Side-chain choices for an antibody Fv against a Rhodobacterales metal-binding protein

Target sequence: MDRIVICSTCETGDGVRDGSGFAERLRMALGAGTLVQEHPCLSMCAQPLSLAFSAPGKATYLFAGIDPARDLDDTLAFAALYAAQPDGWIEDARGAGRLRFCLVGRVPA

Starting Fv: VH: QVQLVQSGAEVKKPGSSVKVSCKASGYTFTSSYISWVRQAPGQGLEWIGGIRPRSDKTNYNAKFQGRVTITVDKSTTTAYMELSSLRSEDTAVYFCARTSPEGLDDILDVWGQGTTVTVSS VL: DIQMTQSPSSLSASVGDRVTITCKASQSIDDLLAWYQQKPGKAPKFLIYADNRLQSGVPDRFSGSGSGTDFTLTISSLQPEDFATYFCQQYKGNPWTFGQGTKLEIK

Here is the predicted structure of the unmutated complex.
Amino acid sequence: MDRIVICSTCETGDGVRDGSGFAERLRMALGAGTLVQEHPCLSMCAQPLSLAFSAPGKATYLFAGIDPARDLDDTLAFAALYAAQPDGWIEDARGAGRLRFCLVGRVPA
Amino acid sequence: QVQLVQSGAEVKKPGSSVKVSCKASGYTFTSSYISWVRQAPGQGLEWIGGIRPRSDKTNYNAKFQGRVTITVDKSTTTAYMELSSLRSEDTAVYFCARTSPEGLDDILDVWGQGTTVTVSS
Amino acid sequence: DIQMTQSPSSLSASVGDRVTITCKASQSIDDLLAWYQQKPGKAPKFLIYADNRLQSGVPDRFSGSGSGTDFTLTISSLQPEDFATYFCQQYKGNPWTFGQGTKLEIK
């Protein structure tokens, strides 16, 4: 099962905690096929909002600087690309919009 | 240091084939797409096609479909472009170029030095 | 094929000038455009994305903007090393296509 882990305690520049709201919007759009989890992030709030994609046997993708107001559709697009790859290694991410510029790192399976 | 080093200049007759090599070093070869781009004398740039070394998936410009074959050898981290049925208008400098492995994007961030192919009778 | 049309085809300018080069796509390419710089006898060199807000390693005098069909490259204060040919390139559709180039010459 694909999993998205979102930092729940990170605040944007306005002091708003957008992680839980973004997670809820993702759950509503993705349904039961993808597990959306929230986790407090003790050291990663320098680039809010952060999130990660992972699954057993798949590559792991780490993102930071996600804009909850603008990036829902691009996050959903990346989730679809990730779901379509058995090993999670996405060779063509052009459909993922702004997420292409938010990648912190990726770890192969 | 990231490098793409291409094979040397070629002089060919019409109707023959050419195979240009592109040796990659300084990065994980399977992390990026390899493209081939040519430039005729005094002209702009023309994309020929490319290959994703991890999957061996190729994409070709339809203009060259049927005459071009792009391959990789992962053990030597080398890409190849073979162009057949050469004509005088195929005279150009042929470049290989890679996409950046750091982003999720297909920009061509490192280029080979170019290989001059001259097709003349 | 997606056609990329650059303007102007050439221009002459002096060190310190501000120049703008435009690139127009025949259909929407979203933000999937790159700019390259090429000096004589050399391979092209990646310069900037369509929008360079998230990029590093490029002198601040270069900026890119645009999305959809209309894109611009601006050099705010020309330096001697900036005299070259500049190409835009779309990478949304197969085949990837380049503009015809803009030759920037010292006046």

The site on this metal-binding protein combined a loop carrying D87, W89, E91, D92 and R94, a helical stretch with R100 and F101, and a nonpolar patch around F63, A93 and L103. Below, antibody residues are marked VH or VL and numbered sequentially along each chain, while unmarked residues belong to the target. All structures and binding outcomes were computed, and none was measured.

1. VH L104D replaced a CDR-H3 leucine that lay against target F63, F78, A93, R100 and L103. The prediction was a large regression from the starting design, which remained the current lead. No reliable binding pose emerged, probably because burying a carboxylate among mostly nonpolar groups is costly.

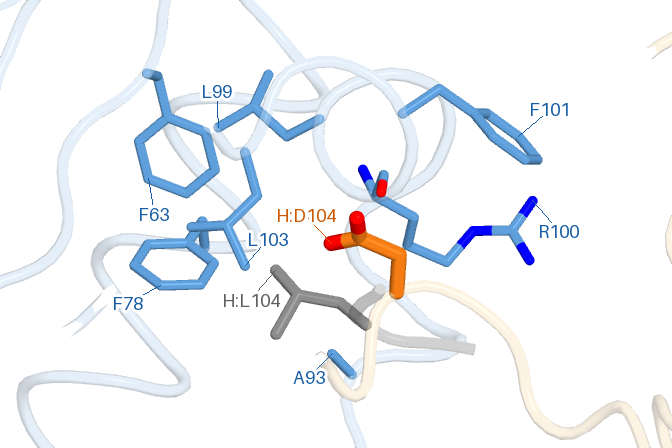
VH L104D overlaid on the earlier pose near target F63, F78 and L103, with the old side chain gray, the new one orange and target residues blue. Dashes in these pictures mark polar contacts in a single prediction; a bond that most other predictions lack is treated as absent in the text.

2. VH G103T changed a CDR-H3 glycine that grazed target R100 and R106. This variant was predicted to enhance affinity and became the current lead. The threonine only brushed R106, but VH P101 gained a backbone hydrogen bond to that arginine, and VL A50 met F101. A beta-branched residue may have helped by restricting the loop's shape.

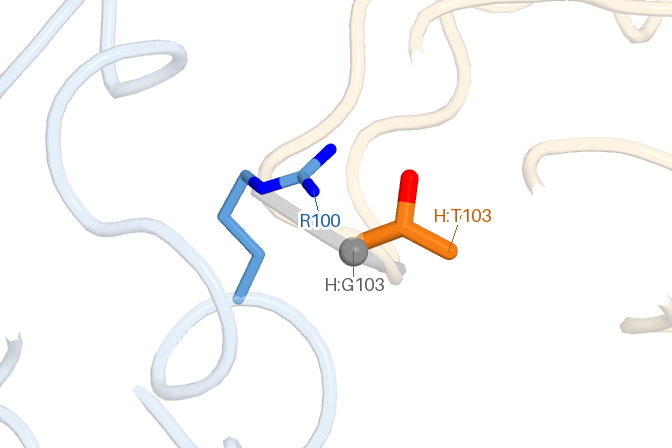
VH G103T beside target R100.

3. VL L32F enlarged a CDR-L1 residue resting on target R94. The model suggested higher affinity, and the mutation was carried forward. The phenylalanine reached both R94 and R100, while VH S31 picked up contact with W89. An aromatic face suits arginine's flat, charged group, which plausibly explains the gain.

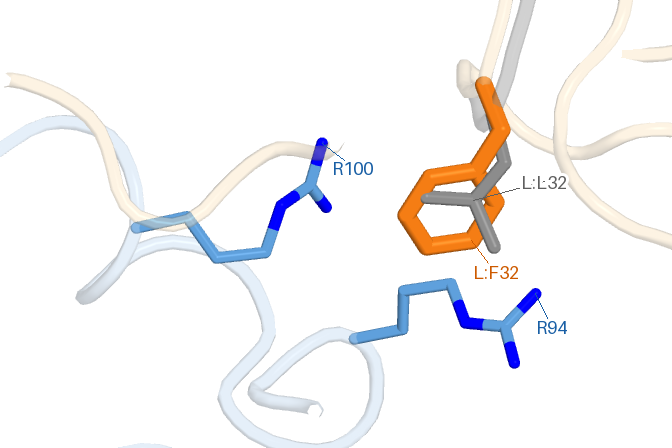
VL L32F with target R94 and R100.

4. VH L104N and VL R53G changed the leucine on the nonpolar patch and a CDR-L2 arginine lying against target F101. Predicted binding fell far below that of the current lead, and the Fv could not be placed with confidence. A polar amide on the patch and a missing side chain at F101 could each have contributed.

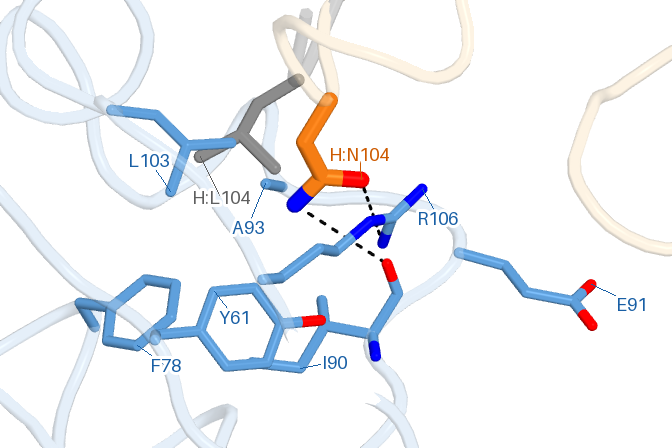
VH L104N among target Y61, F78, A93 and L103.

5. VL D31R, VL Y49S and VL R53I altered an aspartate salt-bridged to target R100 and two residues touching F101. The variant was modelled as strongly affinity-lowering and was dropped. It had no dependable pose. Arginine facing R100 would be expected to repel, though poorer packing around F101 may have mattered too.

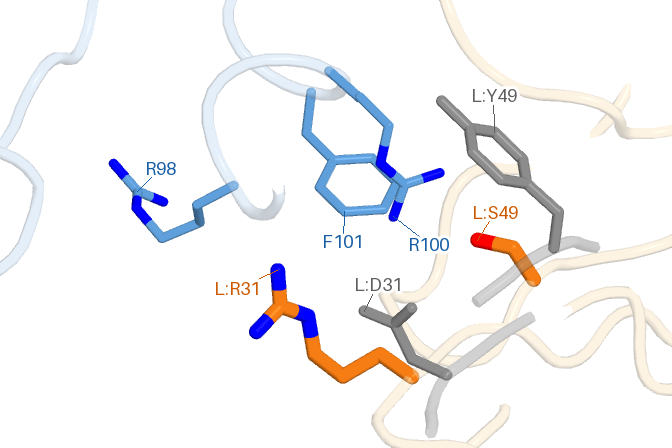
VL D31R and VL Y49S near target R98, R100 and F101.

6. VL Y49F removed the hydroxyl from a framework tyrosine that contacted target F101. The model put affinity lower than before, so tyrosine stayed. The phenylalanine made no consistent contact, and VL A50 also lost F101. VL D31 now touched F101 and VH T103 gained a backbone hydrogen bond to R106, apparently without compensating. The hydroxyl may have helped position the ring in this background.

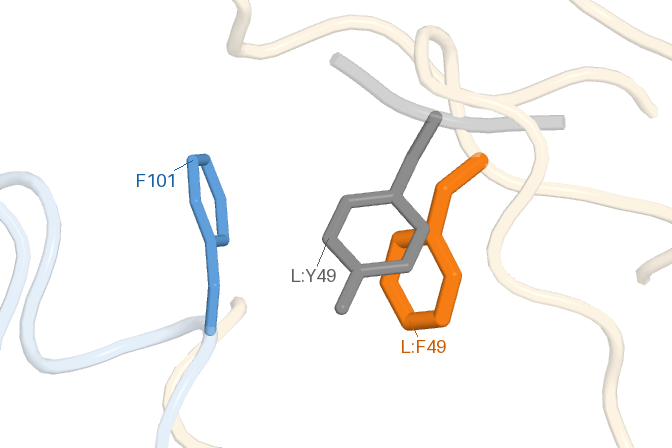
VL Y49F beside target F101.

7. VL F32E, VL A50W and VL R53V replaced the ring on target R94 and R100 and two CDR-L2 contacts with F101. The computed result was a large regression from the current lead, with no convincing complex. Glutamate might seem a natural partner for arginines, but it gave up the aromatic surface, and tryptophan may have crowded F101. The three effects could not be separated.

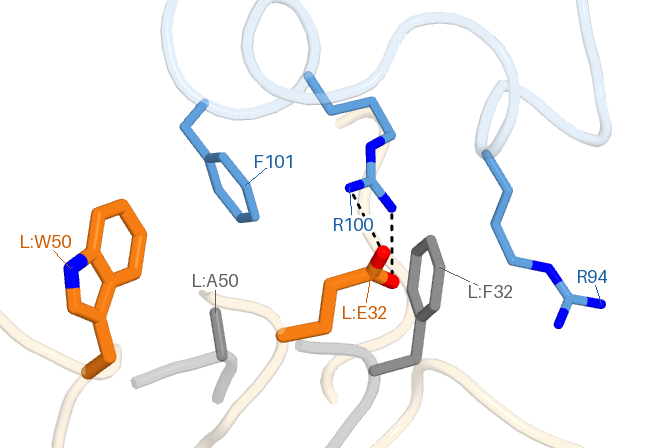
VL F32E and VL A50W with target R94, R100 and F101.

8. VH S31D and VL Y91V changed a CDR-H1 serine against target W89 and a CDR-L3 tyrosine with a backbone hydrogen bond to R94. The pair was predicted to lower affinity and was not kept. The pose shifted: VH D31 stayed on W89, while the valine touched F101 and made a backbone hydrogen bond to R100. Both VH D105 and VL D31 lost their salt bridges to R100, and VH R52 approached the like-charged R94, a likely electrostatic cost.

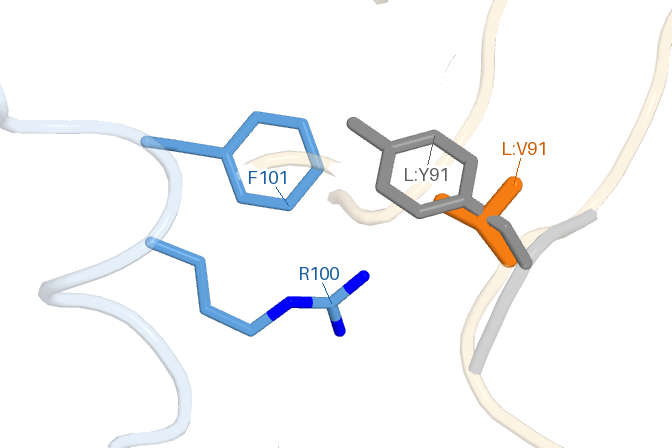
VL Y91V near target R100 and F101, with the old binder overlaid on the new pose.

9. VH L104W put a large aromatic in place of the leucine contacting target F63, A93, R100 and L103. The model suggested far lower affinity, and leucine was retained. No trustworthy pose was found. Hydrophobicity alone was apparently insufficient, with the indole probably too bulky for the space.

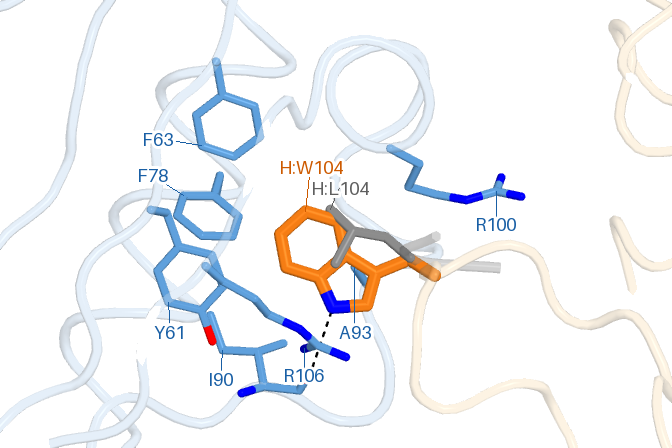
VH L104W among target Y61, F63, F78 and A93.

10. VH S31D, VH R52S and VH D106P changed the serine on target W89, a CDR-H2 arginine hydrogen-bonded to the E91 backbone, and a CDR-H3 aspartate close to D92. Together they gave a predicted improvement and became the current lead. VH D31 added a backbone hydrogen bond to W89, VH S52 bonded to E91, and the proline settled against D92 and R94. VH L104 gained a backbone-to-backbone bond with A93, although VL Y49 lost its packing on F101. Relieving acid-to-acid repulsion while stiffening CDR-H3 is a plausible explanation, but the proline was never tested alone.

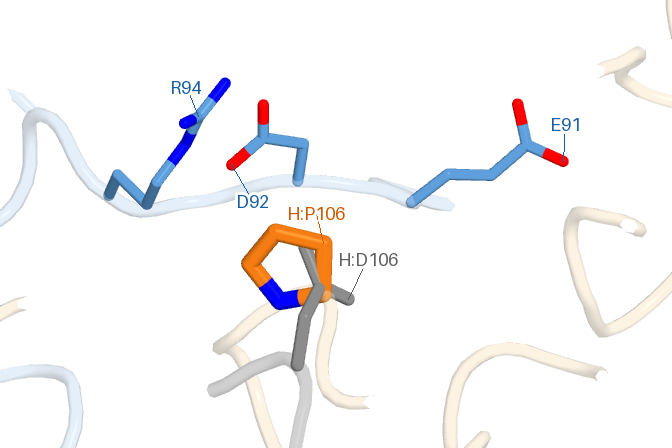
VH D106P with target E91, D92 and R94.

11. VH Y33S, VL F32Y and VL Y91I altered three aromatics: the first skimmed target E91, the second lay on R94 and R100, and the third on R94. The variant was computed to be affinity-lowering and was set aside. New hydrogen bonds nevertheless linked VH S33 to E91 and VL Y32 to the R94 backbone. Losing the VL Y91 packing and the VL K92 backbone bond, both to R94, may have outweighed them.

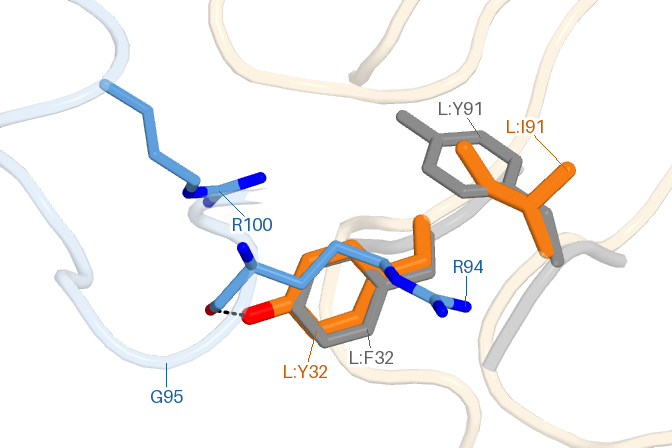
VL F32Y and VL Y91I near target R94, G95 and R100.

12. VH D31L and VH L104Q replaced the aspartate on target W89 and the leucine on the nonpolar patch. The model left affinity far below that of the current lead. VH L31 preserved the W89 contacts and added P108, while the glutamine hydrogen-bonded to the L99 backbone but lost F63. Given the other results at VH 104, the polar glutamine was the likelier cause.

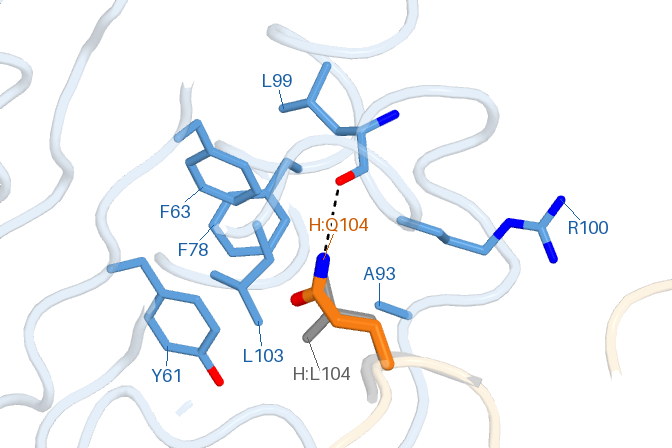
VH L104Q among target F63, A93, L99 and L103.

13. VH S52I, VH D105M and VL D31Y removed a hydroxyl bonded to target E91 and both carboxylates paired with R100. The prediction was a steep regression, leaving the current lead unchanged. There was no reliable pose to inspect, but depriving R100 of both charge partners was probably expensive.

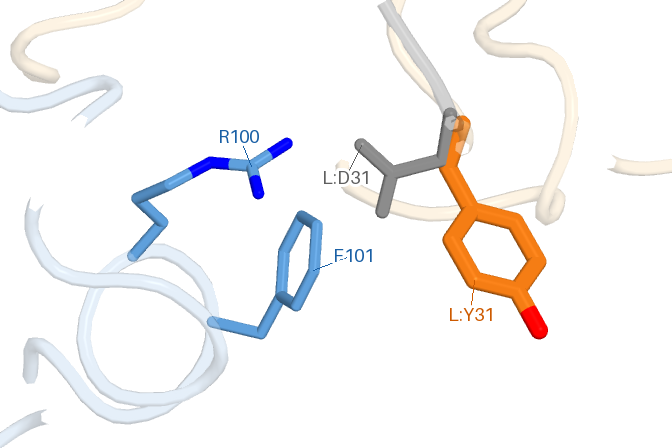
VL D31Y overlaid on the earlier pose beside target R100 and F101.

14. VH Y33L and VH S52R changed the tyrosine that skimmed target E91 and the serine hydrogen-bonded to it. This variant was modelled as affinity-enhancing and became the current lead. The leucine packed against E91, and the restored arginine formed a salt bridge with it, plus hydrogen bonds to Q85 and the W89 backbone. VH R54 also paired with E91. The smaller neighbour may have let VH R52 sit better than it originally had.

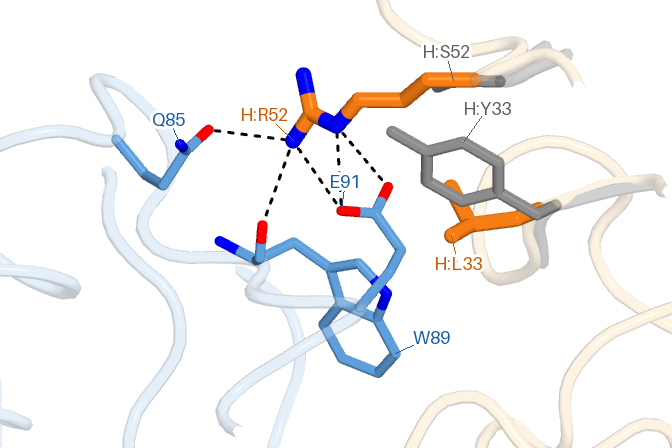
VH S52R and VH Y33L with target Q85, W89 and E91.

15. VH D31S reverted the aspartate that touched target W89 and made a backbone hydrogen bond to it. The model left affinity about where it was, so aspartate stayed. Serine kept both interactions, suggesting that the charge contributed little here.

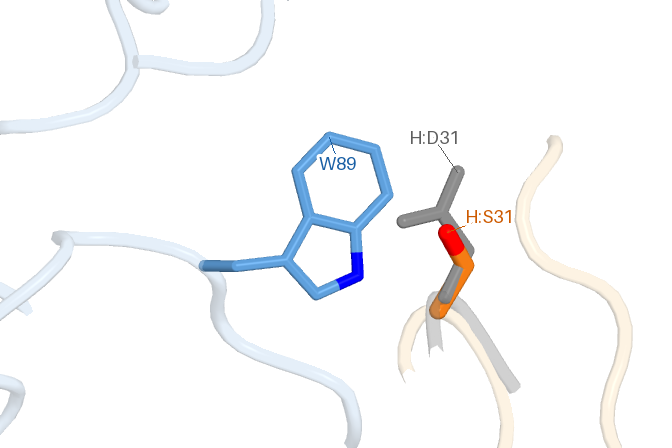
VH D31S beside target W89.

16. VH P101L, VH E102H and VL Y49F changed a proline with a backbone hydrogen bond to target R106, a glutamate grazing R106, and a tyrosine now only brushing F101. Predicted binding was essentially unchanged, and the current lead stood. Leucine kept the backbone bond, histidine made no lasting contact, and VH R54 lost its bridge to E91. VL Y49F may have mattered less than in variant 6 because that position had already loosened from F101, though the accompanying mutations could have masked a cost.

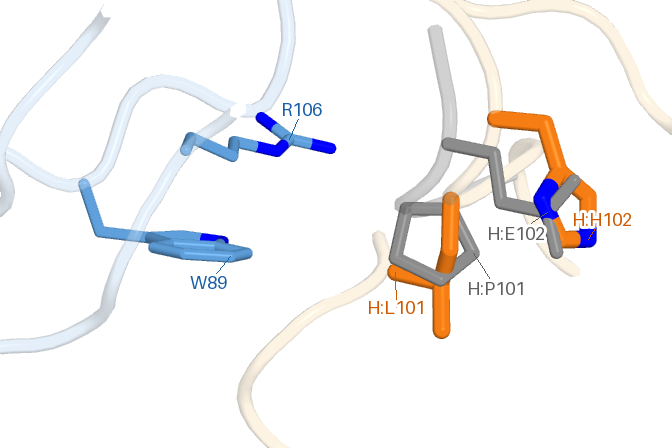
VH P101L and VH E102H near target W89 and R106.

The best design overall was variant 14, carrying VH S31D, VH Y33L, VH G103T, VH D106P and VL L32F. It was predicted to bind far better than the start, with a confidently modelled interface.

Final Fv: VH: QVQLVQSGAEVKKPGSSVKVSCKASGYTFTDSLISWVRQAPGQGLEWIGGIRPRSDKTNYNAKFQGRVTITVDKSTTTAYMELSSLRSEDTAVYFCARTSPETLDPILDVWGQGTTVTVSS VL: DIQMTQSPSSLSASVGDRVTITCKASQSIDDFLAWYQQKPGKAPKFLIYADNRLQSGVPDRFSGSGSGTDFTLTISSLQPEDFATYFCQQYKGNPWTFGQGTKLEIK

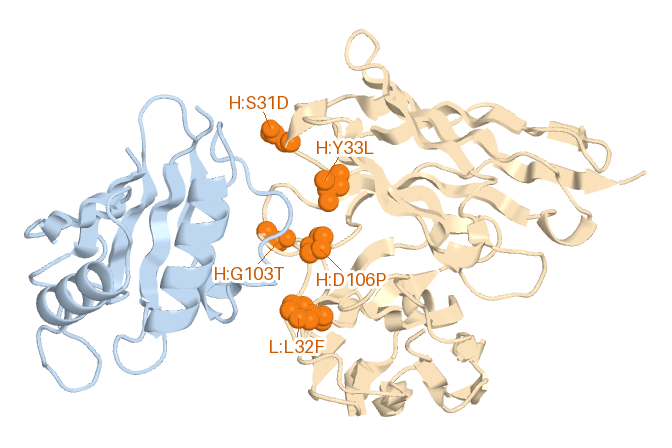
The whole final complex, with the target pale blue, the binder pale orange and side chains that differ from the start as orange spheres.

For this target, the predictions favored leucine at VH 104 against F63, A93 and L103; every variant with a charged, polar or bulkier replacement fared far worse. Around it, they favored acids at VH 105 and VL 31 for R100, phenylalanine at VL 32 across R94 and R100, and tyrosine at VL 91 on R94. Arginines at VH 52 and VH 54, with leucine at VH 33, suited the acidic loop carrying D87 and E91, while VL A50 and VL R53 covered F101. Threonine at VH 103 and proline at VH 106 appeared to suit the shape of CDR-H3, whereas VH 31, VH 101 and VH 102 tolerated the changes in the last two variants.

Many of these preferences came from combined mutations, so they are less certain than those at VH 103, VH 104 and VL 32. Overall, the predictions argued against placing like charges near D92 or R100, stripping R100 of its salt bridges, or trading well-fitted packing for extra hydrogen bonds.